# Reshaping a minibinder against a YbaB/EbfC family protein

The starting design is a 79-residue minibinder with three helices. Its second helix makes most of the contacts, flanked by the first and third. The target is a YbaB/EbfC family nucleoid-associated protein from an unclassified Crossiella. Every structure and binding effect described here is computed, not measured.

Target sequence: MSNPFQQEIDELLAGYQEQRAKLGDIQRALAQVRATATAGGHSVEVTVGAHGDILELAFPSGAYRRMAPSELAAVLLETIDSAKAKAATEVAELLAPFTAGQEDMLAAFRTEGVAAFVPEQPPMPDAVRHYLKHGTPTGEDRRA

Starting design: SEELERSLERLDEDLEIVAAFVADAEARGRLTRAEAREYLESAIAFVRNAQLAQVPAGEPLPNDPVEAFVERSRRFLLR

The binder's first two helices lie against the target's N-terminal helix, from Phe5 to Gln27. The far end of binder helix 2 reaches target His51, Leu95 and Phe109, and all three helices meet the target stretch from Pro119 to Gly135. Each mutant adds swaps to the running best binder and is compared with it.

## The far end of helix 2 and other sites

If the binder carries A53D+V55Q, does its binding get stronger? No, it is predicted to weaken greatly. Binder Val55 rests against target Leu23 and Gln27, and binder Ala53 grazes target Phe109 and Val114. The mutant cannot be placed reliably on the target. Polar groups probably suit these largely greasy surfaces poorly, though neither swap can be blamed alone.

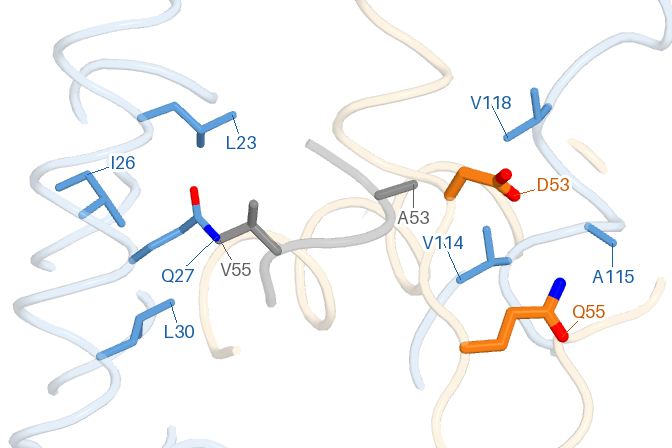
A53D+V55Q laid onto the earlier pose near target Leu23, Gln27 and Val114, with old side chains gray, new ones orange and target residues blue. Each close-up shows one of several predicted models, with close polar atoms joined by dashes; the text counts only contacts that most of the models share.

Is E9K+P56V likely to gain or lose affinity? It is predicted to gain, and becomes the running best. Like the proline, binder Val56 touches target Leu95 and hydrogen-bonds through its backbone to target His51. Binder residue 9 only brushes target Arg20 with either charge. These contacts do not explain the gain, though removing a proline may ease the helix.

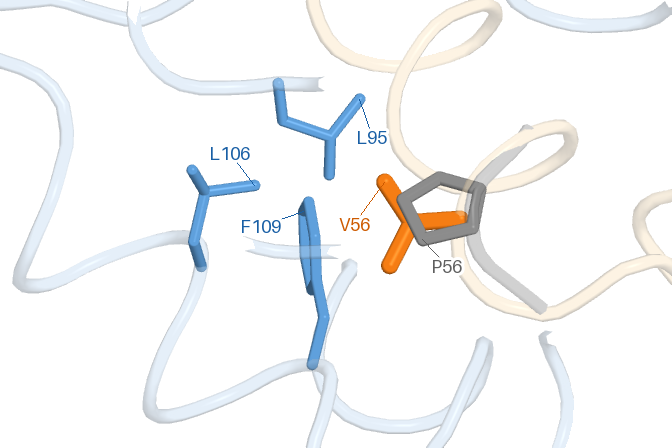
P56V beside target Leu95, Leu106 and Phe109.

Would A57G+F76Y bind any differently from the running best? Essentially no differently, by prediction, so neither swap is kept. Binder Gly57 gives up alanine's packing against target Val114, while binder Tyr76 stays on target Tyr131 and adds a hydrogen bond to it. The effects may be small or may cancel.

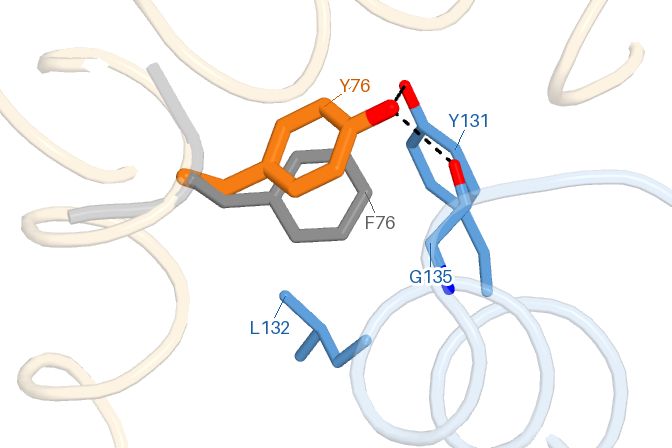
F76Y beside target Tyr131, Leu132 and Gly135.

## The target's N-terminal helix and the loop around Pro122

Should we expect L8V+V22A+I44V to keep, gain or lose binding? It is expected to keep it, and the running best stands. All three side chains shrink. Binder residue 8 withdraws from target Leu23, binder Ala22 only skims target Phe5, and binder Val44 loses target Leu12 but holds Tyr16. This patch seems to tolerate some trimming.

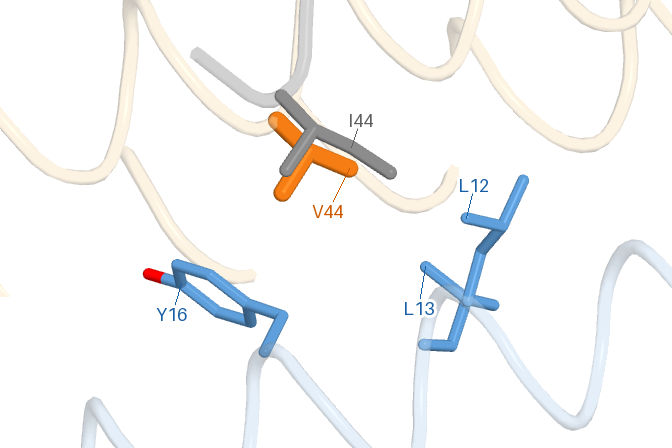
I44V beside target Leu12, Leu13 and Tyr16.

Would V22I+S42G+Q51K count as affinity maturation? No, predicted affinity stays flat, and the swaps are dropped. Binder Ile22 fits more closely against target Phe5 and Ile9, but binder Gly42 loses serine's hydrogen bond to the target Pro123 backbone. Binder Lys51 still bonds to target Tyr16, while bringing a like charge near target Arg20.

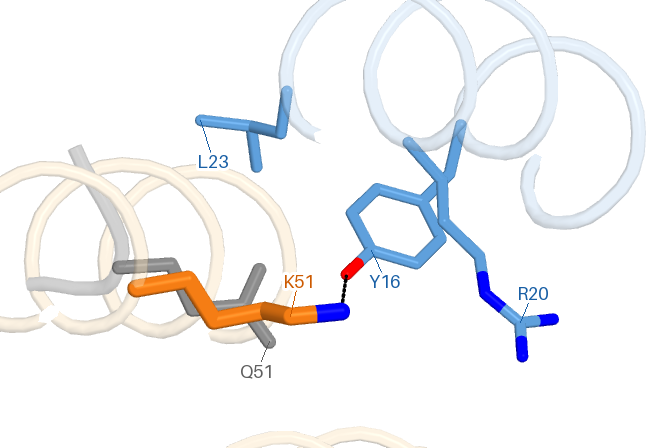
Q51K beside target Tyr16, Arg20 and Leu23.

Is R28Q+A43E+A57R likely to make the binder stickier? No, modelled binding is about unchanged, and nothing carries forward. Binder Glu43 gains a hydrogen bond to target Gln121, binder Arg57 leans on target Val114 as alanine does, and binder residue 28 stays peripheral. Lost packing at target Met124, Pro125 and Ala127 may offset the new bond.

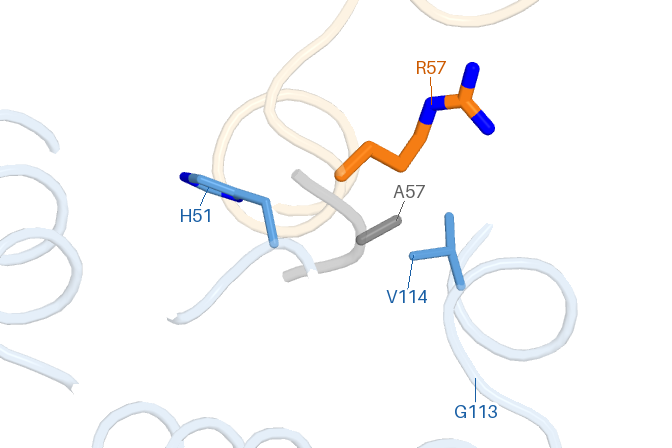
A57R beside target His51, Gly113 and Val114.

If the binder carries F46M+Q51Y, does it bind more strongly? No, predicted binding stays about the same, so the running best remains. Binder Met46 loses the ring's packing on target Phe117, Gln121 and Pro122. Binder Tyr51 trades a hydrogen bond to target Tyr16 for contact with target Arg20 and Leu23, which may compensate.

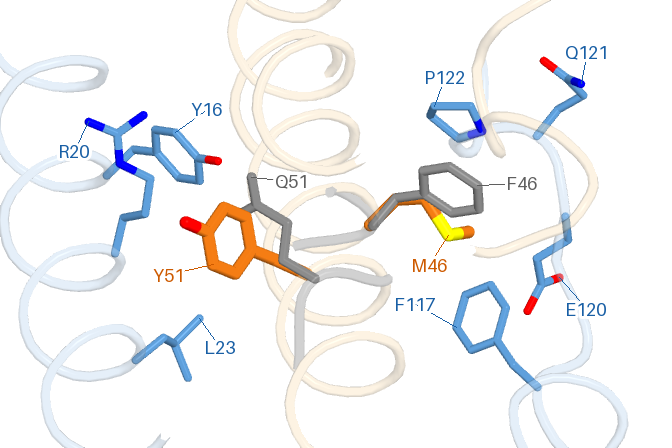
F46M+Q51Y among target Tyr16, Arg20, Leu23, Phe117 and Pro122.

Does D12Y+Y39F+F46K stand to gain or lose affinity? It is predicted to lose a great deal, and is discarded. Binder Asp12 forms a salt bridge with target Arg20 and a hydrogen bond with target Tyr16, whereas tyrosine merely lies against Tyr16. Binder Lys46 leaves target Phe117, Gln121 and Pro122 for Pro123. Binder Phe39 keeps the tyrosine's contacts, so the other two swaps are the likelier causes.

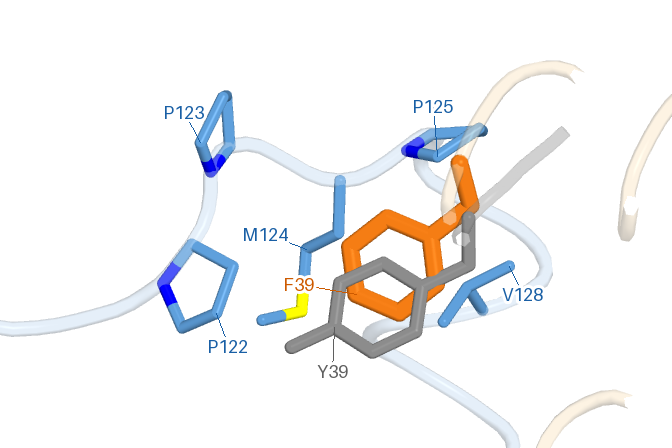
Y39F beside target Met124, Pro125 and Val128.

Would A57S+P65Q change how the binder holds the target? Hardly at all in the prediction, and it is set aside. Binder Ser57 loosens from target Val114, and binder Gln65 from target Pro119. Neither of the original nonpolar contacts appears essential.

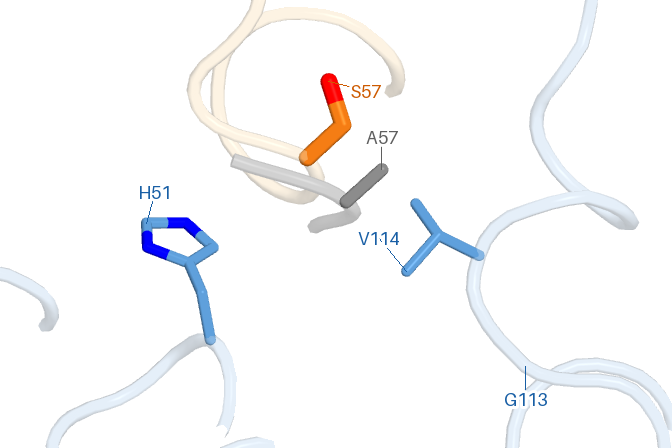
A57S beside target His51, Gly113 and Val114.

Is K9E+S42L+A45R expected to keep, gain or lose binding? It is expected to gain, and becomes the running best. Binder Leu42 exchanges serine's hydrogen bond for packing on target Pro123 and Pro125, whose nonpolar rings suit leucine. Binder Arg45 reaches target Gln102, where alanine has no lasting contact, and binder Asn49 gains a hydrogen bond to that same glutamine. Binder residue 9 returns to glutamate, still only brushing target Arg20. The helix 2 swaps offer the likelier explanation, but neither is isolated.

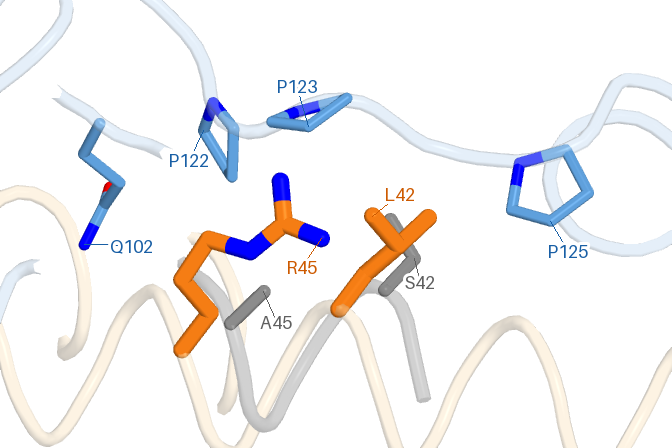
S42L+A45R beside target Gln102, Pro123 and Pro125.

## The patches around target Tyr131 and Phe5

Would R45H+F76I mature affinity? No, it is predicted to erode it, and is not kept. Binder His45 falls short of target Gln102. Binder Ile76 retains target Tyr131 and Leu132 but loses Gly135, and binder Tyr39 and Leu42 slip off target Pro125. Shorter reach at either swapped position could be responsible.

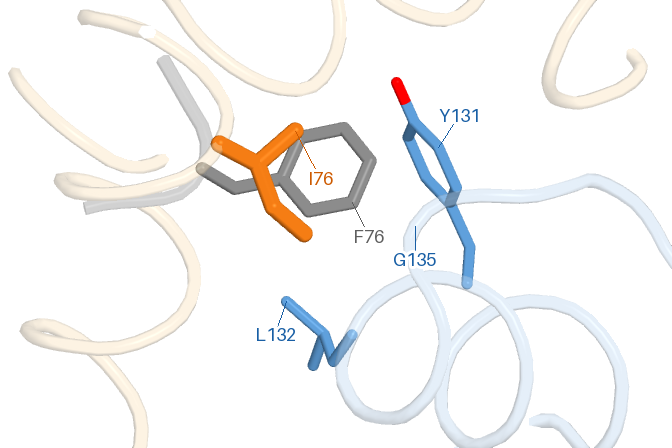
F76I beside target Tyr131, Leu132 and Gly135.

Is the binder likely to be stickier with R37M+R48S+S73M? No, computed binding holds about level, leaving the running best in place. Binder Met37 replaces a salt bridge to target Glu8 with packing on target Phe5 and Glu8. Binder Ser48 loses target Gln19, while binder Met73 settles against target Leu132. New nonpolar contact may make up for the arginines.

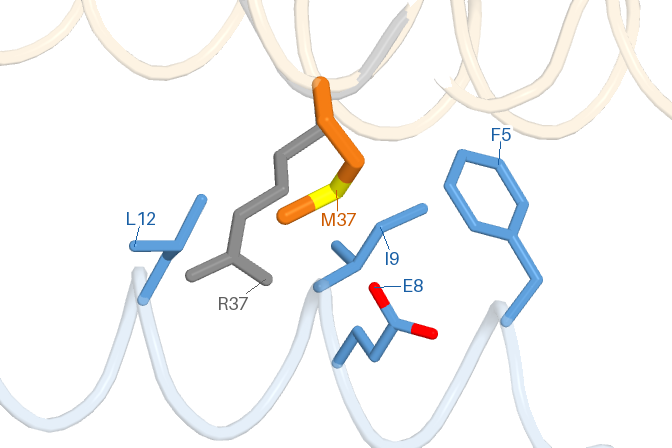
R37M beside target Phe5, Glu8 and Leu12.

With V22F+R48A+Q51W, does binding get stronger? No, it is predicted to weaken, and the mutant is dropped. Binder Phe22 leaves target Phe5 and Ile9 for Val128, and binder Leu31 loses target Ala127, Val128 and Tyr131, which suggests crowding by the ring. Binder Ala48 also loses target Gln19, and binder Trp51 the hydrogen bond to target Tyr16, although earlier mutants tolerate each of those losses.

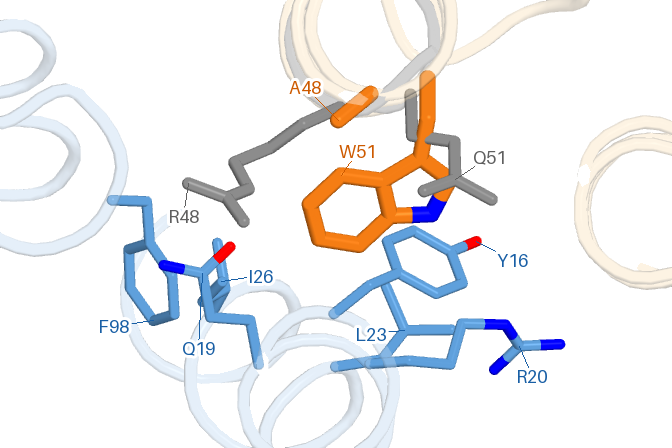
R48A+Q51W beside target Tyr16, Gln19 and Leu23.

Is E5R+F21W+T32S likely to gain or lose affinity? Neither: affinity is predicted to hold, and the running best stays. Binder residues 5 and 32 lose only glancing contacts. Binder Trp21 gives up phenylalanine's packing on target Tyr131 and Leu132, while binder Glu38 gains a hydrogen bond to the target Asp126 backbone. The ring's contact seems dispensable.

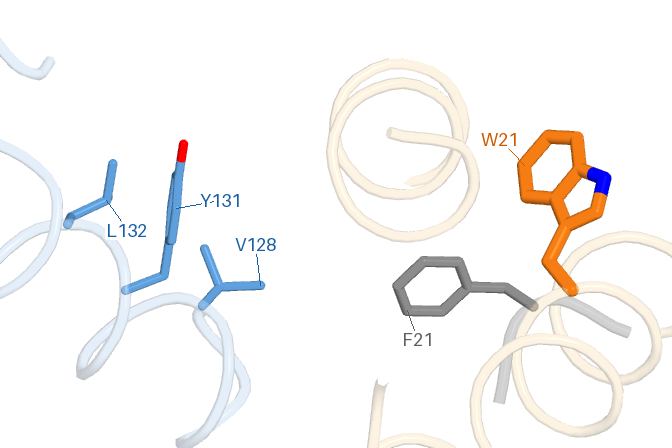
F21W beside target Val128, Tyr131 and Leu132.

## Nonpolar contacts across the three helices

Would L15E+V22M+A57T bind any differently from the running best? Yes, far more weakly by prediction, and it is discarded. No dependable bound arrangement emerges. In the running best, binder Leu15 lies against target Leu13 and Tyr16, binder Val22 meets target Phe5 and Ile9, and binder Ala57 is marginal. Burying a charge in leucine's place is a plausible cause, though the other swaps may contribute.

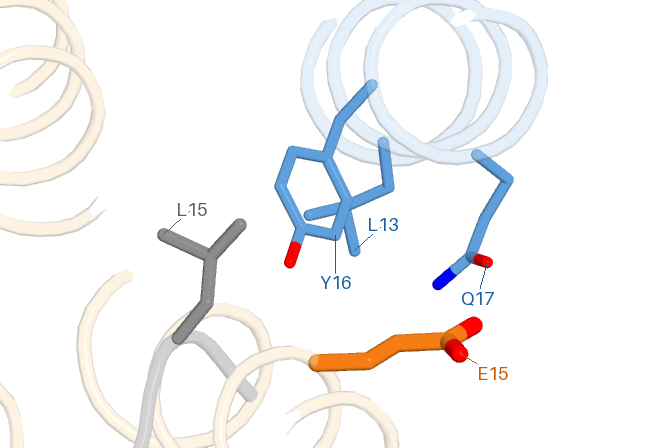
L15E laid onto the earlier pose beside target Leu13, Tyr16 and Gln17.

Should F21M+F76Y keep, gain or lose binding? It is expected to keep it, and is not carried forward. Binder Met21 lets go of target Tyr131 and Leu132, again suggesting that this contact is optional. Binder Tyr76 stays on target Tyr131 while shifting from target Leu132 and Gly135 to Ala127 and Val128.

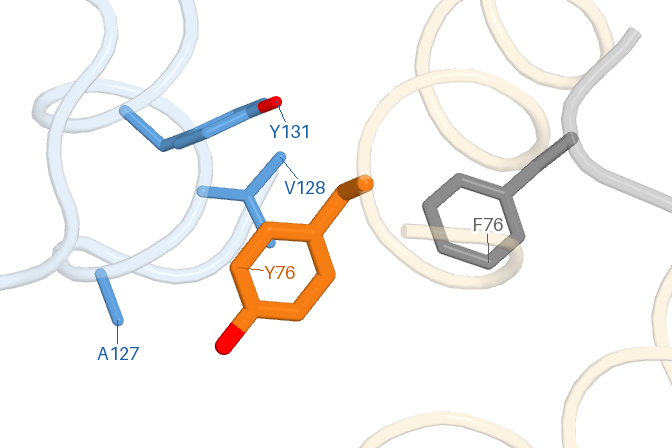
F76Y beside target Ala127, Val128 and Tyr131, with the old binder laid onto the new pose.

Would V56L+A57G be an affinity-maturing change? No, predicted affinity falls, and the swaps are rejected. In the running best, binder Val56 nestles among target Val91, Leu95, Phe109 and Val114. Leucine gains target Phe117 but loses Val91, Val114 and the backbone hydrogen bond to target His51. Binder Arg45 and Asn49 also lose target Gln102. Binder Gly57 keeps alanine's faint contacts and is tolerated in an earlier mutant, so leucine's bulk is the likelier cause.

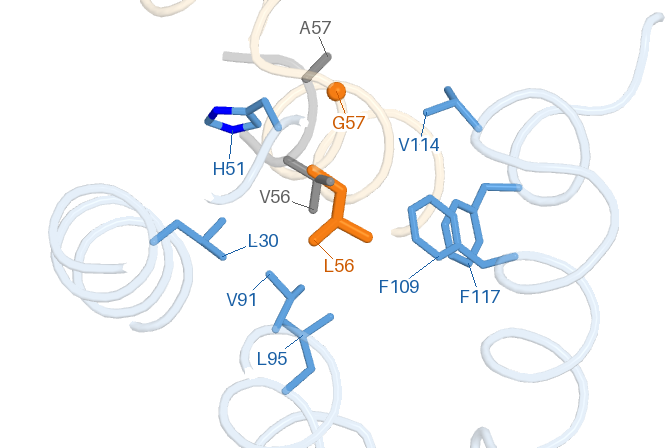
V56L+A57G among target His51, Val91, Leu95, Phe109 and Val114.

## What this target wants from a binder

The overall best design comes from the K9E+S42L+A45R mutant. It differs from the start by S42L+A45R+P56V and is predicted to bind far better, with a confidently modelled interface.

Final design: SEELERSLERLDEDLEIVAAFVADAEARGRLTRAEAREYLELAIRFVRNAQLAQVVAGEPLPNDPVEAFVERSRRFLLR

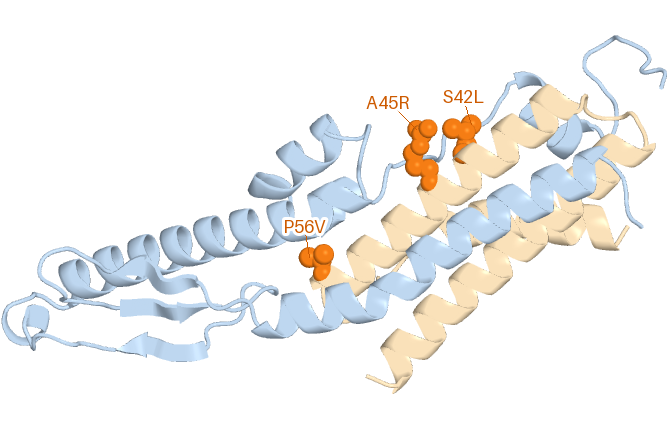
The final complex, with the target pale blue, the binder pale orange and the side chains that differ from the start as orange spheres.

Along the target's N-terminal helix, the predictions favor a nonpolar binder Leu15 against target Leu13 and Tyr16, beside an acidic binder Asp12 that pairs with target Arg20. Binder position 22 accepts modest aliphatic side chains: alanine, valine or isoleucine.

On binder helix 2, they favor leucine at 42 against the target's prolines, a long arginine at 45 joining Asn49 on target Gln102, and a compact valine at 56 in the pocket around target Leu95. A nonpolar side chain at binder position 46 and an aromatic ring at 76 are the safer choices. Binder positions 9, 21 and 57 appear more forgiving.

The predictions argue against charge at binder positions 15, 46 and 53, glutamine at 55, losing the acid at 12, a ring at 22 and extra bulk at 56. Because every mutant combines swaps, each of these preferences remains an inference.